Student: A glutamine on a target helix meets several side chains of the starting nanobody. The target is a NUDIX domain-containing protein from Bacteroidales.

Target: MEPLVVKICEGWLQSGEHRLVAIMARYRGGWIWVMNRNRSTWELPGGHIETGEEPDETASRELFEETGALDFSMVPLFDYTIQQGSARSDCRMFYAAVTKLGALPQSEIQKIGMFDSPPDELTYEGVQLQLFEAALGYVSES

Starting nanobody: QVQLQESGGGLVQPGGSLRLSCAASGTIFSSSLVGWYRQAPGKERELVASIISDGTLLYAESVEGRFTISRDNVKNTLYLQMNSLKPEDTAMYYCRDLFTNSWGQGTQVTVSS

Co-folded model of the target and the binder:
Amino acid sequence: MEPLVVKICEGWLQSGEHRLVAIMARYRGGWIWVMNRNRSTWELPGGHIETGEEPDETASRELFEETGALDFSMVPLFDYTIQQGSARSDCRMFYAAVTKLGALPQSEIQKIGMFDSPPDELTYEGVQLQLFEAALGYVSES
Amino acid sequence: QVQLQESGGGLVQPGGSLRLSCAASGTIFSSSLVGWYRQAPGKERELVASIISDGTLLYAESVEGRFTISRDNVKNTLYLQMNSLKPEDTAMYYCRDLFTNSWGQGTQVTVSS
């Protein structure tokens, strides 16, 4: 079985090809992670880009749907690819500064958590942890 | 106590190759997130490549296709095979175990232009 290979891109990938977004969401000095109803592990907010959406539209929609964030800024940080054999997914990492967090909407998310650093039990094991660590250099920290 | 020791750096001409090694004690690389970082003069330390316990590989685009990360689980040793080296690859290279937040002392790679 060929290994999964992640590539952190230096520039932006071609428009219209993105499949997934992930979001580093900052709220009151912590990072928001989410737990899917089917799991006991944490992951970053995010999801698949729907037909007709641009990546920033998906990121804003998923952030609200998965965390209840009502007021926030949203900026892209970098693109990355996930590849296994011939299968490739183009992805975009975003940063969101959340200023108002509402009730968690009905979704596949059972709960959210606020963490100073990534939690121990991660759904994507080290992939999101490594992407998070790489991304910290792109954001202004407070 | 975790200890990480890098080796294999040196001076090489553009287009050349080097193989970096990182020997570890106090941690099990096959059960961790381990990788190589580099820091060039006047720059921030940046991720080069990493390998996750399930075998997933991660590369910075600047090195993808030229560098290969690998792990020897018997020797508890991490490797970075560096081919087609460029002057831009000149940096101090550090081994890191992310789960224990442990760093080696670094090994210098210098690619003469």

Tutor: That is Q130, numbering each chain sequentially rather than by antibody convention. Beside it, binder L57, Y59 and E61 pair backbone to backbone with the target's L4 to I8 stretch. Every structure and binding effect here is computed, not measured.

Student: Is S50->L/R96->N/F99->L predicted to improve on the start?

Tutor: No, a large step backward. Binder S50 hydrogen-bonds to target Q130, R96 forms a salt bridge with E133, and F99 rests on L129. The variant has no reliable placement, perhaps through losing those polar links.

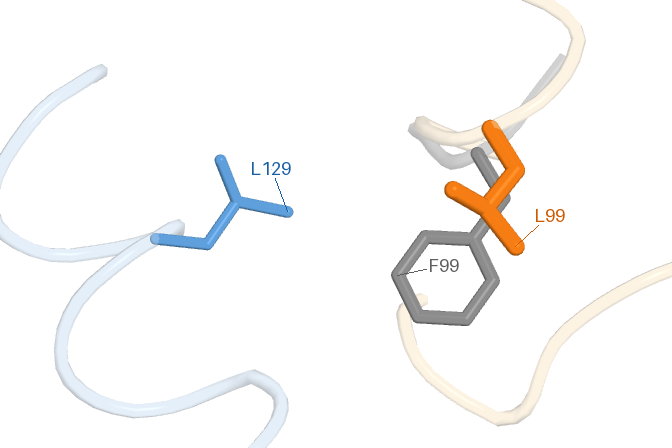
F99->L near target L129, overlaid on the earlier pose, with the old side chain gray, the new orange and the target blue. Here and below, any dashes link polar atoms that lie close in one sampled model; the text goes by what most predictions agree on, which may be fewer bonds.

Student: Is predicted binding worse or better with L98->F?

Tutor: Better, making it the running best. Leucine touches target L129 and E133, while phenylalanine keeps only E133. Elsewhere, binder I52 gains L129, L47 moves to A134, and Y37 loses its Q130 hydrogen bond. These exchanges don't clearly explain the gain.

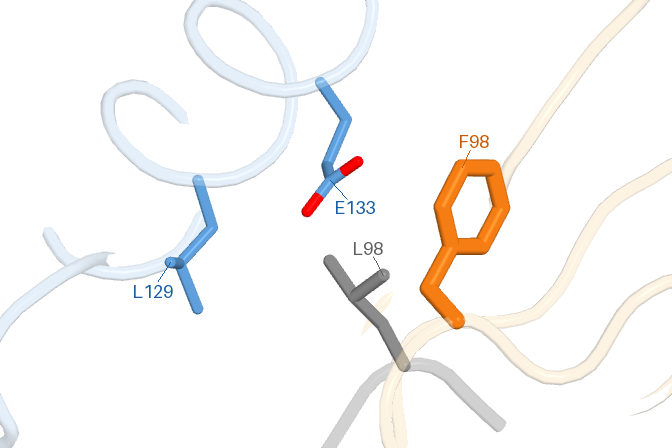
L98->F with target L129 and E133.

Student: Which direction does modelled binding move with T56->H/L58->W/R96->W?

Tutor: Sharply downward. Binder T56 and L58 normally span the target's strand and helix, while R96 grazes E133. The variant docks differently, with H56 and W58 against target W12, possibly because the larger rings don't fit the original site.

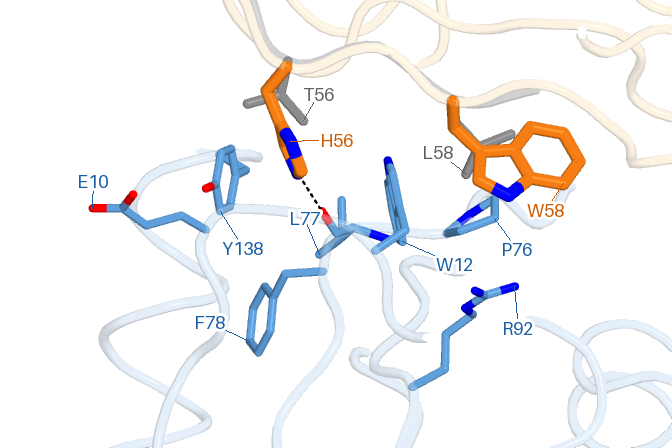
T56->H/L58->W near target W12, P76 and Y138, with the old binder overlaid on the new pose.

Student: How does I52->S/T56->S/L58->H look for binding?

Tutor: Very poor in prediction, with no dependable pose. Binder I52 and T56 cover target G126, and L58 lies against V6, I8 and Q130. Smaller or more polar side chains probably weaken this largely nonpolar packing.

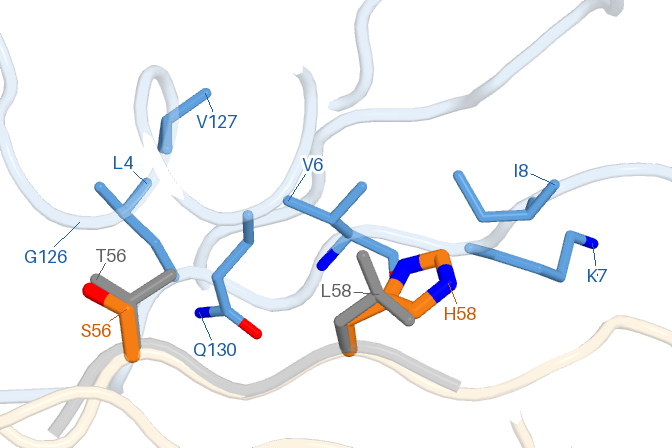
T56->S/L58->H on the earlier pose, near target V6, I8, G126 and Q130.

Student: Is S31->L/I52->A/F99->R predicted to improve on the running best?

Tutor: Yes, an improvement, and all three carry forward. Binder A52 keeps target G126 but gives up L129, and T56 gains V127. Position 99 also loses L129, and neither it nor position 31 has a steady partner. Alanine may let the loop settle against the helix, but its contribution isn't isolated.

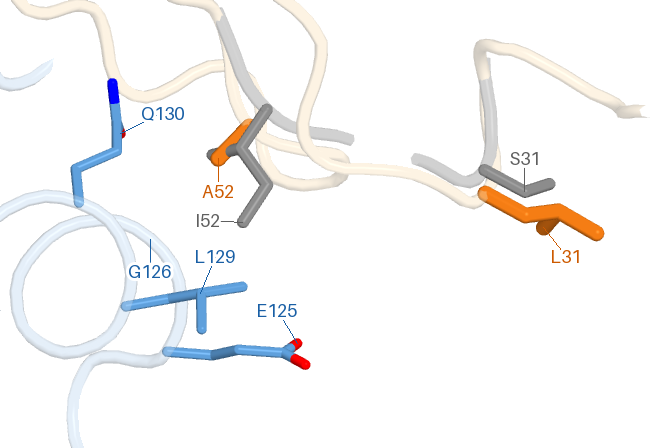
I52->A/S31->L with target E125, G126, L129 and Q130.

Student: Is binding expected to be worse or better with L33->T/I51->H/T100->S?

Tutor: Better, so this becomes the running best. Binder T33 retains target L129 and Q130, position 51 goes from grazing Q130 to a backbone hydrogen bond with it, and position 100 stays out of steady contact. F98 gains L129 and Q130, and R99 bonds to the P118 backbone, so the benefit may be partly indirect.

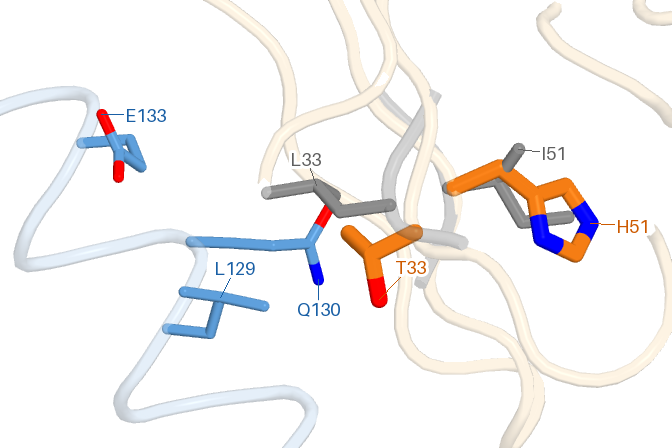
L33->T/I51->H with target L129, Q130 and E133.

Student: Which way does predicted binding move with S50->Q/R96->H/R99->Y?

Tutor: Far downward, with no trustworthy pose. In the running best, R99 forms salt bridges with target D120 and E125, R96 pairs with E133, and S50 bonds to Q130. Removing positive charges that face this acidic surface is a plausible cause.

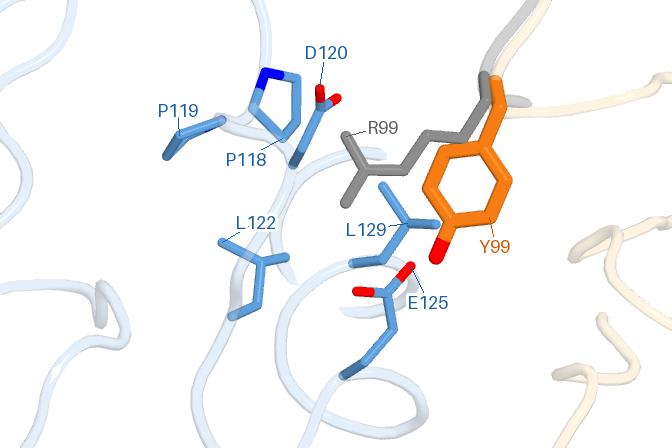
R99->Y on the earlier pose, near target P118, D120 and E125.

Student: How does T33->W/S50->D/A52->W look?

Tutor: Poor; computed binding deteriorates greatly and the placement is uncertain. These small binder residues sit against target G126, L129 and Q130. Tryptophans likely crowd that helix, while aspartate brings a charge where neutral serine bonds to Q130.

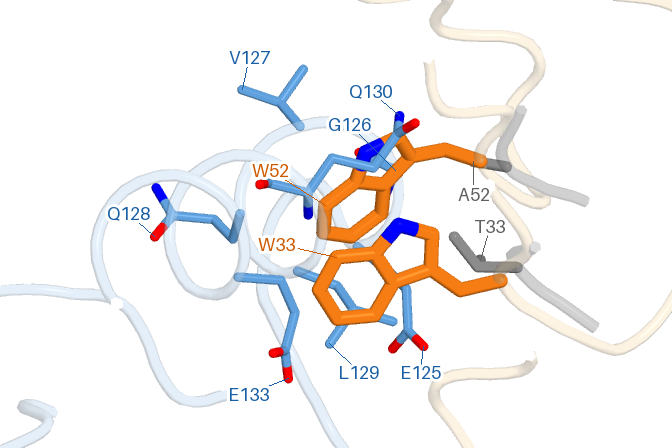
T33->W/A52->W on the earlier pose, near target G126, L129 and Q130.

Student: Is T33->K/L57->I/L58->M a predicted improvement?

Tutor: No, a long step backward. Binder T33 meets target L129 and Q130, L57 pairs with L4 and V6, and L58 nestles between strand and helix. Added length or altered branching could disturb that fit, but without a reliable pose the cause stays open.

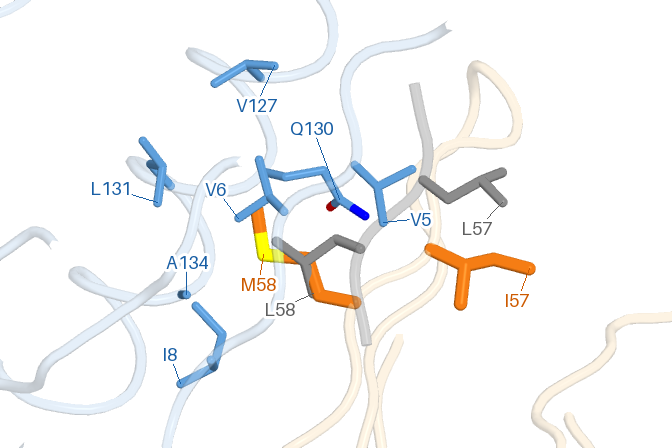
L58->M/L57->I with target V5, V6, I8 and Q130.

Student: Is binding worse or better with L58->W alone?

Tutor: Much worse, by prediction. This single replacement leaves no convincing pose. The space leucine occupies among target V6, I8 and Q130 apparently cannot take a broad ring, even a hydrophobic one.

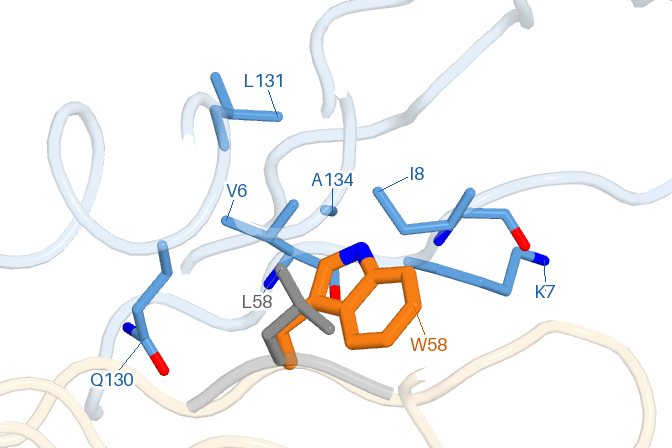
L58->W on the earlier pose, near target V6, I8 and Q130.

Student: Where does modelled binding go with Y59->F/R96->N/R99->Y?

Tutor: Steeply downward, with no settled placement. Phenylalanine could in principle keep binder Y59's backbone bonds to target V6 and I8, so suspicion falls on losing the arginines' salt bridges to D120, E125 and E133.

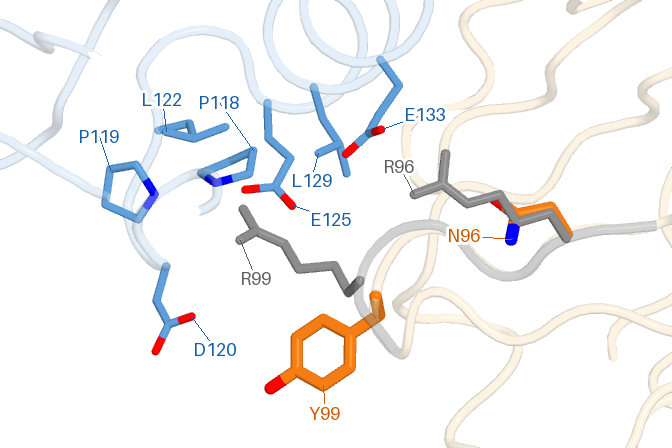
R99->Y/R96->N on the earlier pose, near target D120, E125 and E133.

Student: How does S50->R/T56->S/L57->Q look for binding?

Tutor: Poor; predicted binding falls a long way, and the pose is unresolved. Arginine may be too long for serine's place at target Q130. The other replacements could weaken binder T56's packing on L4, G126 and V127, and L57's on V5.

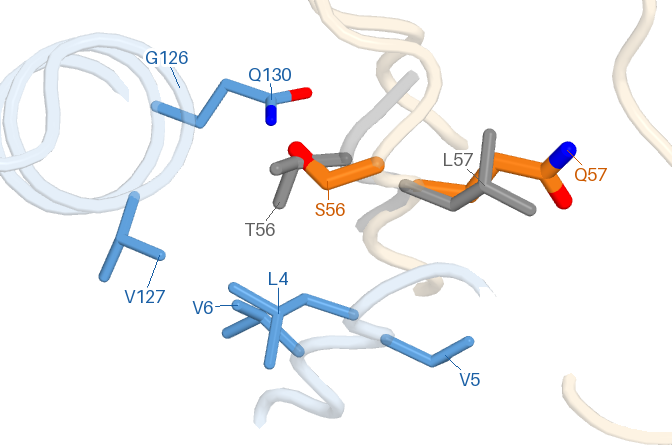
T56->S/L57->Q on the earlier pose, near target L4, V5 and V127.

Student: Is A52->T expected to beat the running best?

Tutor: No, a step backward. Threonine keeps target G126 and adds Q130, but binder T33 loses Q130, T56 loses V127, and D54 loses its bond to the G126 backbone. The branched side chain seems to displace its neighbours, at a cost that a new salt bridge from binder E61 to target K7 doesn't repay.

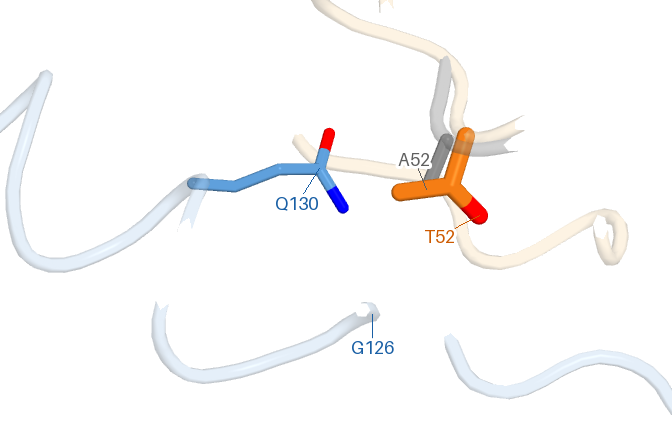
A52->T with target G126 and Q130.

Student: Is computed binding worse or better with D54->T/L58->Y/F98->T?

Tutor: Far worse, with no credible pose. Binder D54's bond to target G126 and F98's cover over L129, Q130 and E133 are both at stake. Tyrosine may also overfill leucine's space beside target V6 and I8.

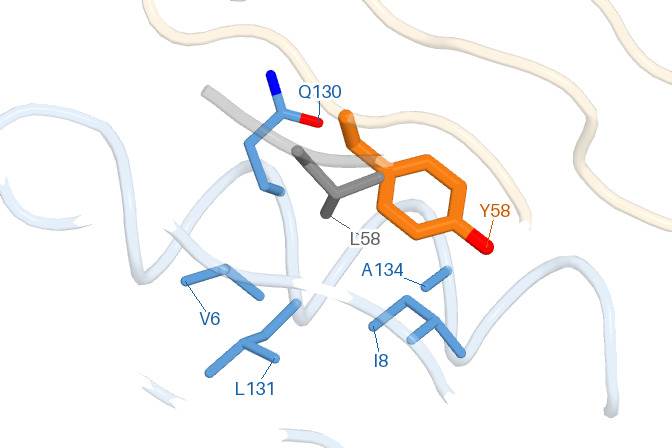
L58->Y with target V6, I8 and Q130.

Student: Which direction does predicted binding move with T56->L/Y59->M/R99->Y?

Tutor: Strongly downward. Binder L56 keeps threonine's contacts, and M59 keeps the backbone pairing but loses target V5. Y99 hydrogen-bonds to E125 and touches L129, yet lacks arginine's salt bridges and its bonds to P118 and P119. Binder D54 also releases G126. Together these losses probably explain the drop.

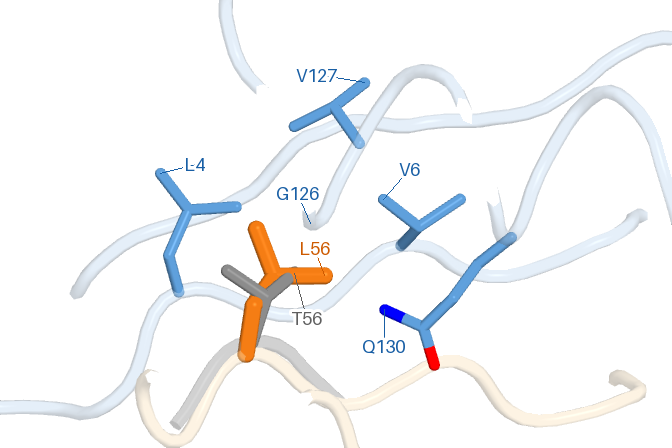
T56->L with target L4, G126, V127 and Q130.

Student: Which design is best overall?

Tutor: The one carrying S31->L/L33->T/I51->H/I52->A/L98->F/F99->R/T100->S, predicted to bind far better than the start, with a confidently modelled interface.

Its sequence: QVQLQESGGGLVQPGGSLRLSCAASGTIFSLSTVGWYRQAPGKERELVASHASDGTLLYAESVEGRFTISRDNVKNTLYLQMNSLKPEDTAMYYCRDFRSNSWGQGTQVTVSS

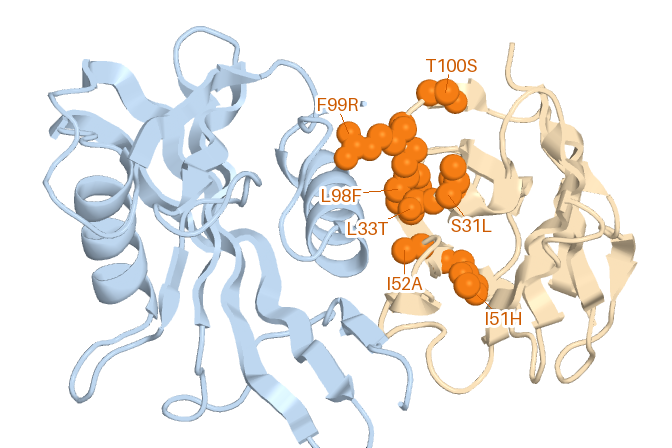
The final complex, with the target pale blue, the binder pale orange and the changed side chains as orange spheres.

Student: So what does this target want from a binder?

Tutor: The predictions favor backbone pairing from binder L57, Y59 and E61 along the target strand, with leucine at 58 fitted among V6, I8 and Q130. Against the target helix from G126 to Q130, they favor compact side chains: T33, A52, T56 and hydrogen-bonding S50 and D54. They also favor an aromatic ring at binder 98, and arginines at 96 and 99 facing target E133, D120 and E125.

They discourage tryptophan at 58 and threonine in place of alanine at 52, each seen alone. Other replacements at 58, larger residues at 50 and loss of the arginines also look best avoided, though that evidence comes only from combined replacements.